A binder at this site on a Bacillus ArsR family transcriptional regulator faced a mixed chemical problem. Aromatic and proline rings offered nonpolar surface to cover, but they lay among amides, an aspartate and a lysine, polar groups that are costly to bury without partners.

Target sequence: MSDEQLTDLFKALSNTTRLRIVQLLKDPEKNFPPQFPNQRGEDFPGGVCAGDIQNKIGLVQSTTSRNLSLLQRCGLLENKSVGKWSYYRRNEKVIKQLDCFIRKIL

Starting nanobody (VHH): QLQLVESGGGLVQPGGSLRLSCEASGSGVRLLRGAWYRQAPGKQRELVAWISERDDTNYADSVKGRFTISRDNAKNTVYLQMNSLRPEDTAIYYCAAGVERRGIPYNHWGKGTPVTVSS

Co-folded model of the target and the binder:
């Protein structure tokens, strides 16, 4: 992971709303309504739709969308769209790399 | 303000039928898709039936051939027709709906309606 990638991750997490989104998505079954299964075999385990994230955070749509896009672009979240539905989940590979960096290098 | 109101539950003898209804109400709310879940005492909640925005349906193996999910978009309502009921179908039935308001889809749950099938 490059210094530039790490800097982007820390910048993304230096916001209480974005930090809360990432933390809430750690336990989506506890924190959000059940998500409907994809009927055509598209599976995105742990994914939560953007509207449910917005409702949980309590911010307007534009602010929520901007924060989710930032978290996805930096690699902390993954995104999948199915029709009108936009789903987000934690990128556990990236989060594990960040955990390893903090424990071993920082 | 979204509300999901379940109705049609109750007590029925084995082999009987019930029709559950779930109405999504609220200004500017449009029903996109629906599901019915159930939870028996001491058991985990399970998906019973699902209907997509394109009216594709899916059922748990335990209810296939006996239950039919449908919807009426004009009424923003999801239905579960339950035929040939068995004591094992006894549970609290929960409606879950995917809805849209101002172009933003999200999910909501009803409070549940109890169904008891007893001899």

The target presented a loop from Pro33 to Pro37, helical positions including Gly51, Asp52, Asn55 and Gln61, and Lys84 beside the strand residue Trp85. Numbering is sequential along each chain. A script chose the binder mutations and applied them to the incumbent, the best design so far. All structures and outcomes were computed rather than measured, with each change judged from its predicted interface.

## Trial 1: Charges in CDR3

Together, p.Glu100Gln and p.Arg101Ile were predicted to strengthen binding, and both were carried forward. Binder Gln100 only grazed target Lys84, where glutamate had formed a salt bridge, and position 101 had no stable contact before or after. Binder Arg33 gained a hydrogen bond to the target's Phe36 backbone, while binder Asn107 lost packing against Phe36 and Asp52. These shifts did not clearly explain the gain.

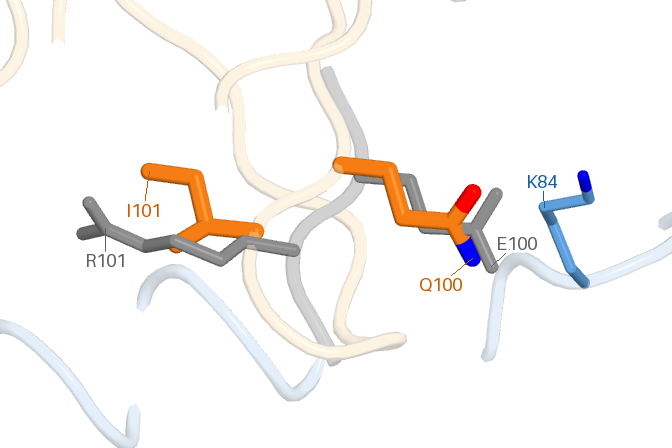
The mutations p.Glu100Gln and p.Arg101Ile with target Lys84, showing old side chains in gray, new ones in orange and target residues in blue. These views use one predicted model apiece and draw its polar contacts as dashes; the discussion ignores those that don't recur across predictions.

## Trial 2: Positions 104 and 107

With p.Ile104Phe and p.Asn107Asp, predicted affinity fell sharply. In CDR3, Asn107 had hydrogen-bonded to target Gln35 and Asp52; aspartate lost those bonds and bonded to target Trp85 instead. Binder Phe104 kept target Gln61 and added Ala50. Replacing a hydrogen-bond donor with a negative charge near Asp52 was a plausible cause, although neither mutation was tested alone.

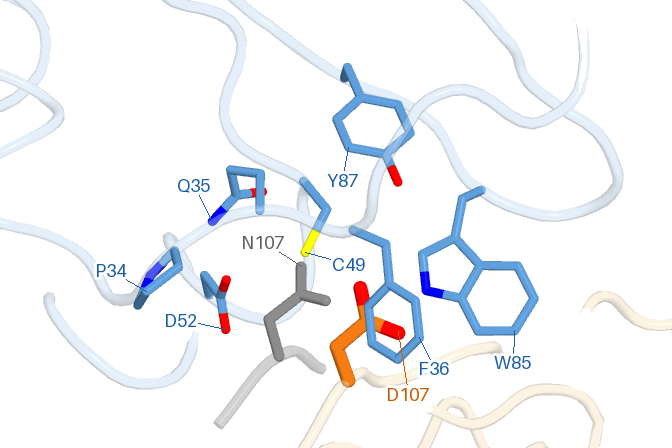
The site of p.Asn107Asp, with target Gln35, Asp52 and Trp85.

## Trial 3: Four CDR3 positions

The combination p.Gly98Asn, p.Ile104Pro, p.Tyr106Phe and p.Asn107Tyr was predicted to bind far worse. The variant could not be placed reliably, so its contacts were unknown. A bulky tyrosine may have been unable to reproduce the hydrogen bonds of binder Asn107, and proline may have distorted the loop.

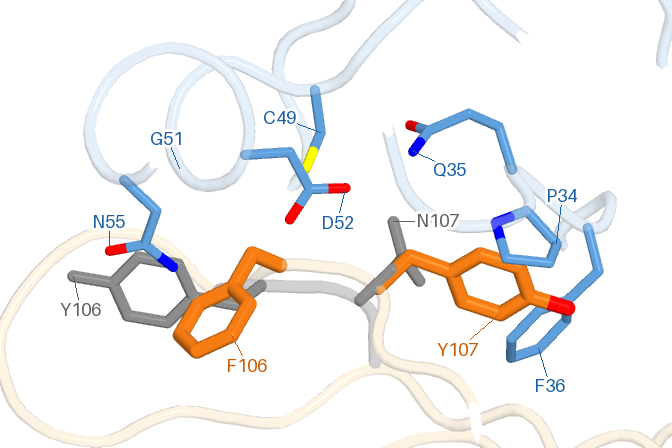
The mutations p.Asn107Tyr and p.Tyr106Phe laid onto the incumbent's pose, with target Gln35, Asp52 and Asn55.

## Trial 4: Position 59 and CDR3

Introducing p.Tyr59Thr, p.Val99Gly, p.Ile104Met and p.Tyr106Ser was predicted to weaken binding. Binder position 59 lost a backbone hydrogen bond to target Arg40, and Ser106 kept target Gly51 but not Asn55. Binder Met104 spread beyond target Gln61 to Ala50, Gly51 and Gln54, while position 99 still only brushed Trp85. The wider packing apparently did not offset the losses, or perhaps the flexibility added by glycine.

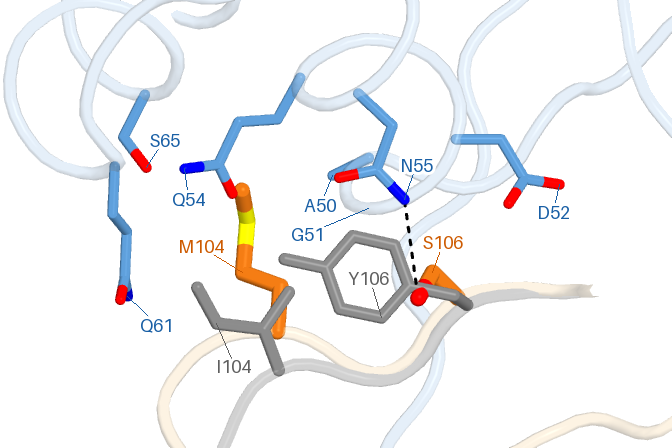
A view of p.Ile104Met and p.Tyr106Ser with target Gly51, Gln54, Asn55 and Gln61.

## Trial 5: Position 32

On its own, p.Leu32Tyr was predicted to be very harmful. The CDR1 leucine had rested against target Lys84 and Trp85, and the tyrosine variant had no dependable placement. The longer, rigid ring probably did not fit that space.

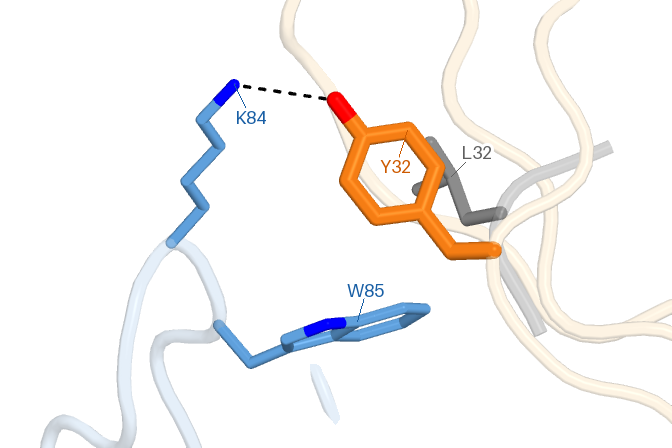
The mutation p.Leu32Tyr beside target Lys84 and Trp85.

## Trial 6: Positions 98 and 106

Pairing p.Gly98Ala with p.Tyr106Ser lowered predicted affinity. The new methyl group met target Phe36 and Trp85, while serine again gave up Asn55. Binder Arg33 lost its packing against Trp85 and its hydrogen bonds to target Phe36 and Tyr87. Alanine may have displaced the arginine, though the two mutations were not separated.

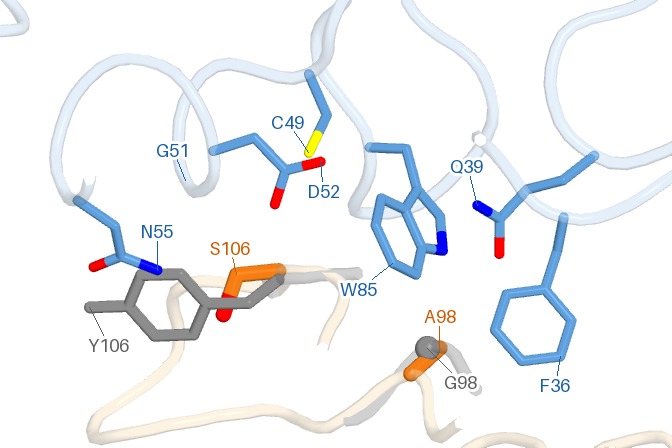
The mutations p.Tyr106Ser and p.Gly98Ala with target Phe36, Gly51, Asn55 and Trp85.

## Trial 7: Two valines

A variant carrying p.Ala35Val and p.Trp50Val was predicted to bind worse. Binder position 35 touched target Phe36 either way. In CDR2, Trp50 had covered target Pro37, Gln39 and Arg40, and valine held none of them, making the loss of that broad ring the likelier cause.

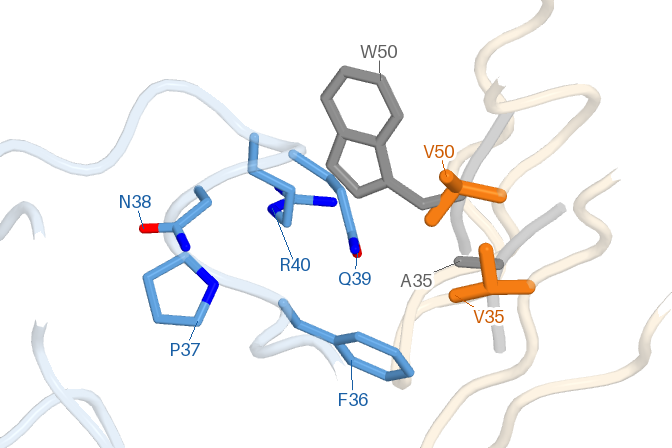
The sites of p.Trp50Val and p.Ala35Val, with target Phe36, Pro37, Gln39 and Arg40.

## Trial 8: Tryptophan at position 33

With p.Arg33Trp alone, predicted affinity rose, and this variant became the incumbent. Arginine had lain against target Phe36 and Trp85 and hydrogen-bonded to Asn38, Tyr87 and the Phe36 backbone. Tryptophan gave up those bonds but packed against Gln35, Phe36, Pro37 and Trp85. A large aromatic face seemed to suit this ring-rich patch better, even though binder Ala35 and Ala96 lost contact with Phe36.

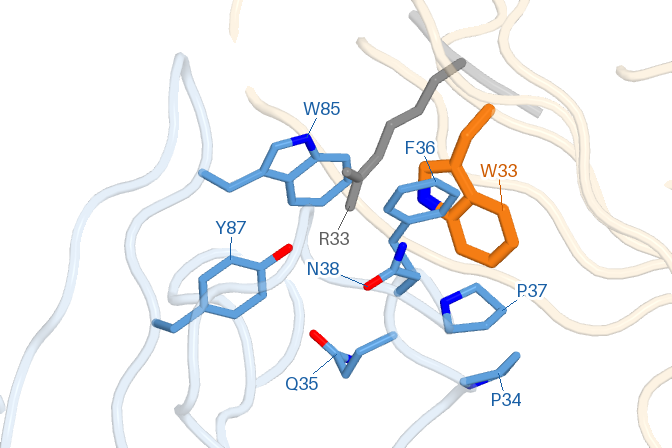
The mutation p.Arg33Trp among target Gln35, Phe36, Pro37 and Trp85.

## Trial 9: Position 33 and CDR3

The set p.Trp33Asp, p.Gly98Ala, p.Ile104Phe and p.Tyr106Ser was predicted to weaken binding greatly. Binder Asp33 kept target Phe36 and hydrogen-bonded to Gln39, but lost Gln35, Pro37 and Trp85. In CDR3, Ala98 and Phe104 both gained packing, while Ser106 lost target Asn55. The added contacts probably could not compensate for putting a small charged group in an aromatic patch.

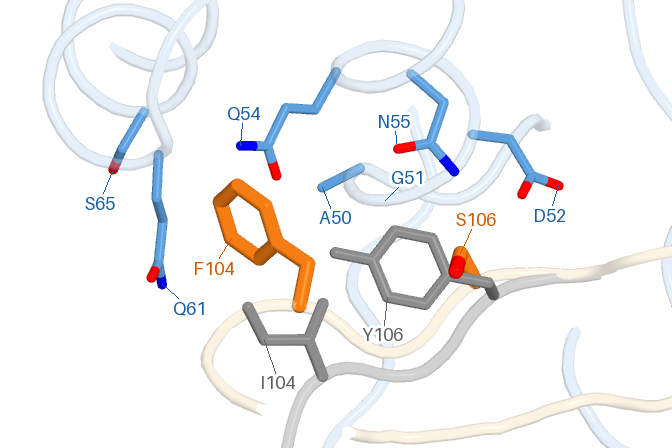
A view of p.Ile104Phe and p.Tyr106Ser with target Ala50, Gly51, Asn55 and Gln61.

## Trial 10: Position 55 and CDR3

Combining p.Asp55Gly, p.Ala96Val, p.Gln100Glu and p.Tyr106Ser was predicted to be helpful, and all four entered the incumbent. Binder position 55 had no lasting contact in either form, and Val96 touched target Pro34 as alanine had. The restored Glu100 only skimmed target Lys84, against which glutamine had packed, and Ser106 lost target Asn55. The contacts did not explain the improvement, but serine at 106 was evidently tolerable in this company.

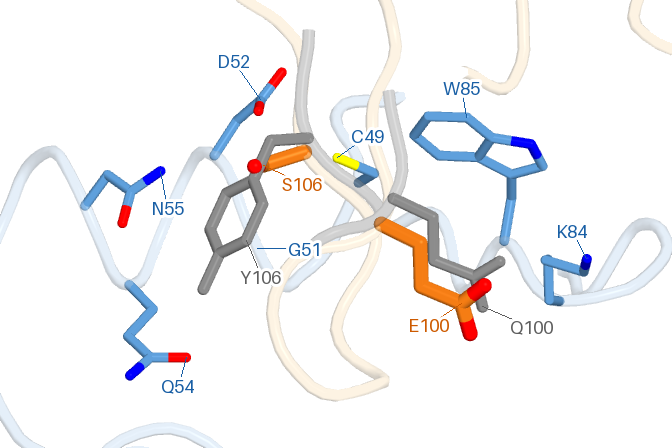
The mutations p.Tyr106Ser and p.Gln100Glu with target Gly51, Asn55 and Lys84.

## Trial 11: All three CDRs

After p.Trp33Asp, p.Asn58Gly, p.Val96Ala and p.Ile104Phe, predicted affinity fell steeply. Binder Asp33 exchanged all of tryptophan's packing for a salt bridge to target Arg40. Binder Ala96 shifted from target Pro34 to Phe36, Phe104 widened its contacts, and position 58 stayed off the interface. As in trial 9, removal of the tryptophan was the leading suspect.

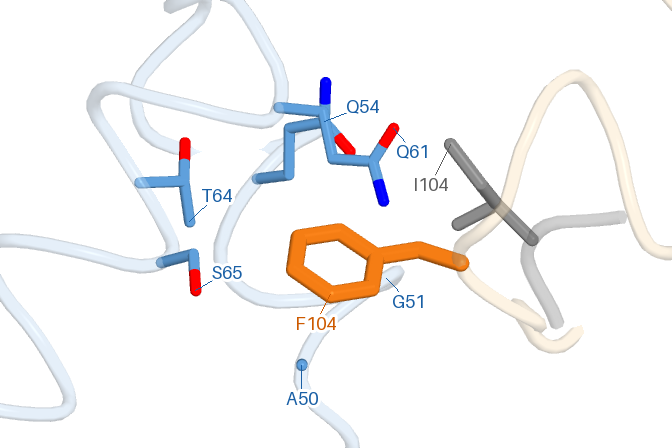
The site of p.Ile104Phe, with target Ala50, Gly51, Gln54 and Gln61.

## Trial 12: Positions 52 and 107

The pair p.Ser52Asp and p.Asn107Leu was predicted to be severely harmful. No trustworthy pose emerged. Leucine resembles asparagine in size, but its side chain cannot hydrogen-bond to target Gln35 or Asp52. A charge at binder position 52, where serine had touched target Phe36, may also have been costly.

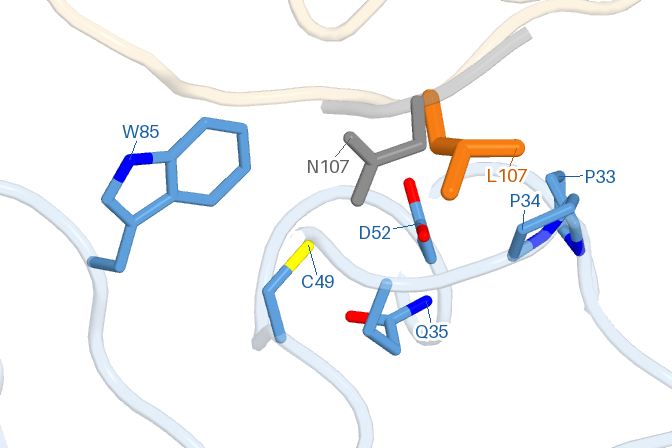
The mutation p.Asn107Leu laid onto the incumbent's pose, with target Gln35, Asp52 and Trp85.

## Trial 13: Position 52 and the end of CDR3

A design with p.Ser52Thr, p.Ser106His, p.Asn107Arg and p.His108Asn was predicted to bind much worse. Its position on the target was too uncertain to assign contacts. Although arginine could in principle pair with target Asp52, it may have been too long for the space that binder Asn107 had occupied. The other mutations could also have contributed.

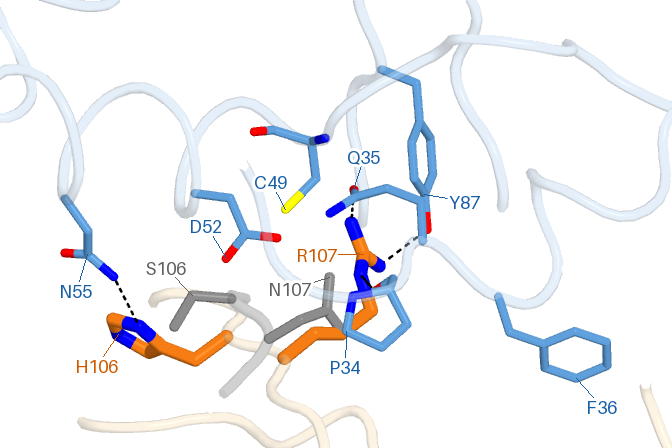
The mutations p.Asn107Arg and p.Ser106His with target Gln35, Asp52 and Asn55.

## Trial 14: Alanine at position 33

The single mutation p.Trp33Ala was predicted to weaken binding. Of tryptophan's partners, alanine retained only target Phe36. Binder Ala35 and Asn107 gained contact with that ring, but Ser52 lost it, and Asn107 lost its hydrogen bond to target Gln35. This suggested that tryptophan both covered the patch and supported the neighbouring polar contacts.

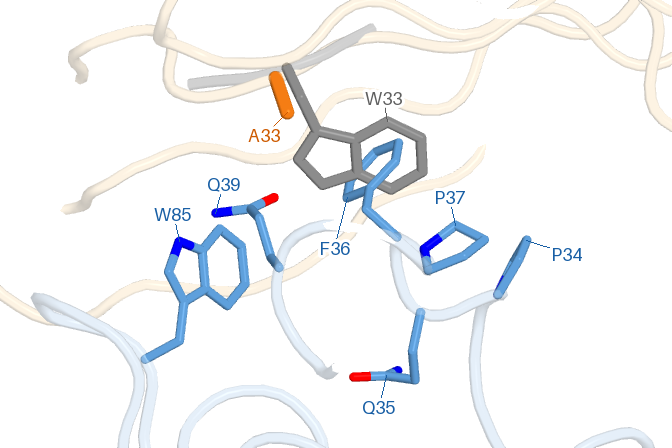
A view of p.Trp33Ala with target Gln35, Phe36, Pro37 and Trp85.

## Trial 15: Positions 105 and 107

Together, p.Pro105Ala and p.Asn107His caused a large fall in predicted affinity. Binder His107 still hydrogen-bonded to target Asp52 but no longer to Gln35. Binder Ala105 kept target Trp85 and gained a backbone hydrogen bond with Gly51, but lost Lys84. Either the broken link to Gln35 or the loss of proline's rigidity could have been responsible.

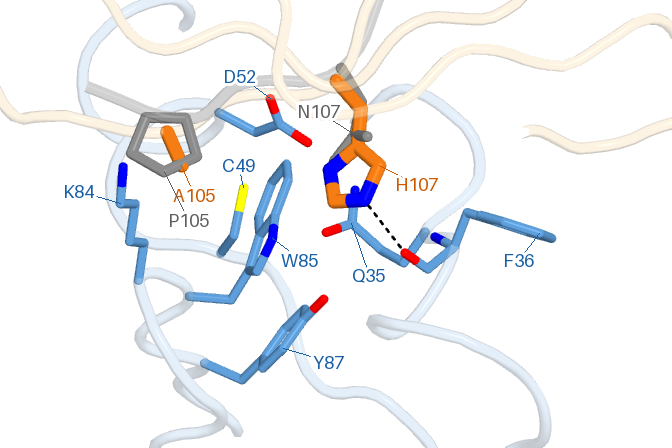
The sites of p.Asn107His and p.Pro105Ala, with target Gln35, Asp52, Lys84 and Trp85.

## Trial 16: Position 30

The charge reversal p.Arg30Asp left predicted affinity about the same, and the incumbent stayed. Binder Arg30 had sat near the like charge of target Lys84, whereas aspartate made no persistent contact. Any repulsion there was probably minor.

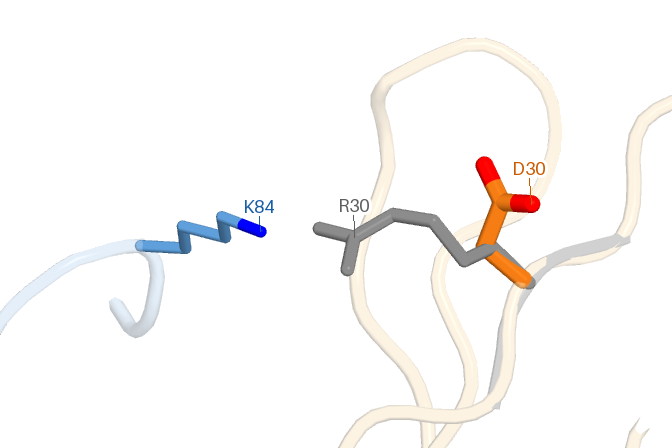
The mutation p.Arg30Asp with target Lys84.

## Trial 17: Two isoleucines

Introducing p.Trp33Ile and p.Ser106Ile was predicted to weaken binding markedly. Binder Ile33 reached only target Phe36, and binder Asn107 again lost its bond to target Gln35. Position 106 touched target Gly51 as before. Hydrophobicity alone seemed unable to replace tryptophan's broad ring, though Ile106 may have added to the penalty.

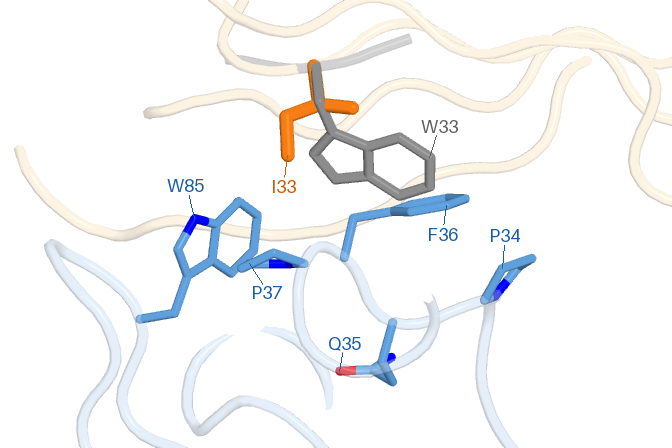
The mutation p.Trp33Ile among target Gln35, Phe36, Pro37 and Trp85.

## The resulting design

The best design came from trial 10 and was predicted to bind far better than the start, with a confidently modelled interface. It carried p.Arg33Trp, p.Asp55Gly, p.Ala96Val, p.Arg101Ile and p.Tyr106Ser, position 100 having returned to glutamate.

Final sequence: QLQLVESGGGLVQPGGSLRLSCEASGSGVRLLWGAWYRQAPGKQRELVAWISERGDTNYADSVKGRFTISRDNAKNTVYLQMNSLRPEDTAIYYCVAGVEIRGIPSNHWGKGTPVTVSS

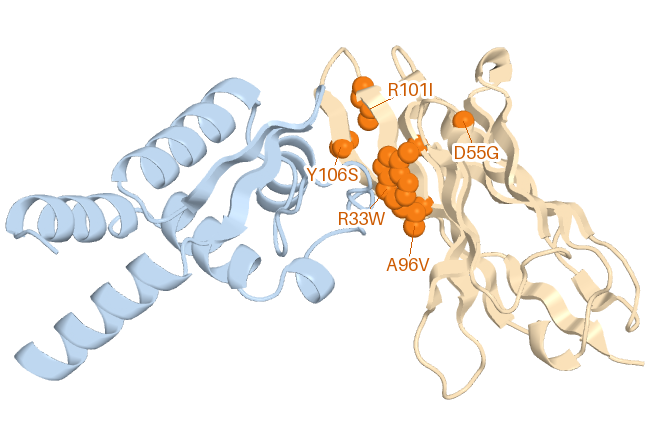
The final complex, with the target in pale blue, the binder in pale orange and side chains that differ from the start as orange spheres.

## What the target wanted

The predictions favored a large aromatic side chain at binder position 33, where tryptophan spanned target Gln35, Phe36, Pro37 and Trp85 and beat both arginine and alanine in single-mutation comparisons. They also favored a compact, neutral amide at binder position 107, bonding to both Gln35 and Asp52 of the target. Every variant that replaced this asparagine was predicted to bind far worse, though each carried other mutations too.

Around that core, the predictions supported keeping binder Leu32 against target Lys84 and Trp85 and, less directly, keeping binder Pro105 on the same pair and Trp50 over target Pro37. They argued against tyrosine at 32, smaller or acidic residues at 33, and charged, bulky or purely nonpolar residues at 107. Reversing the charge at 30 brought no predicted benefit, and wider packing from 104 never rescued a variant that had lost contacts elsewhere.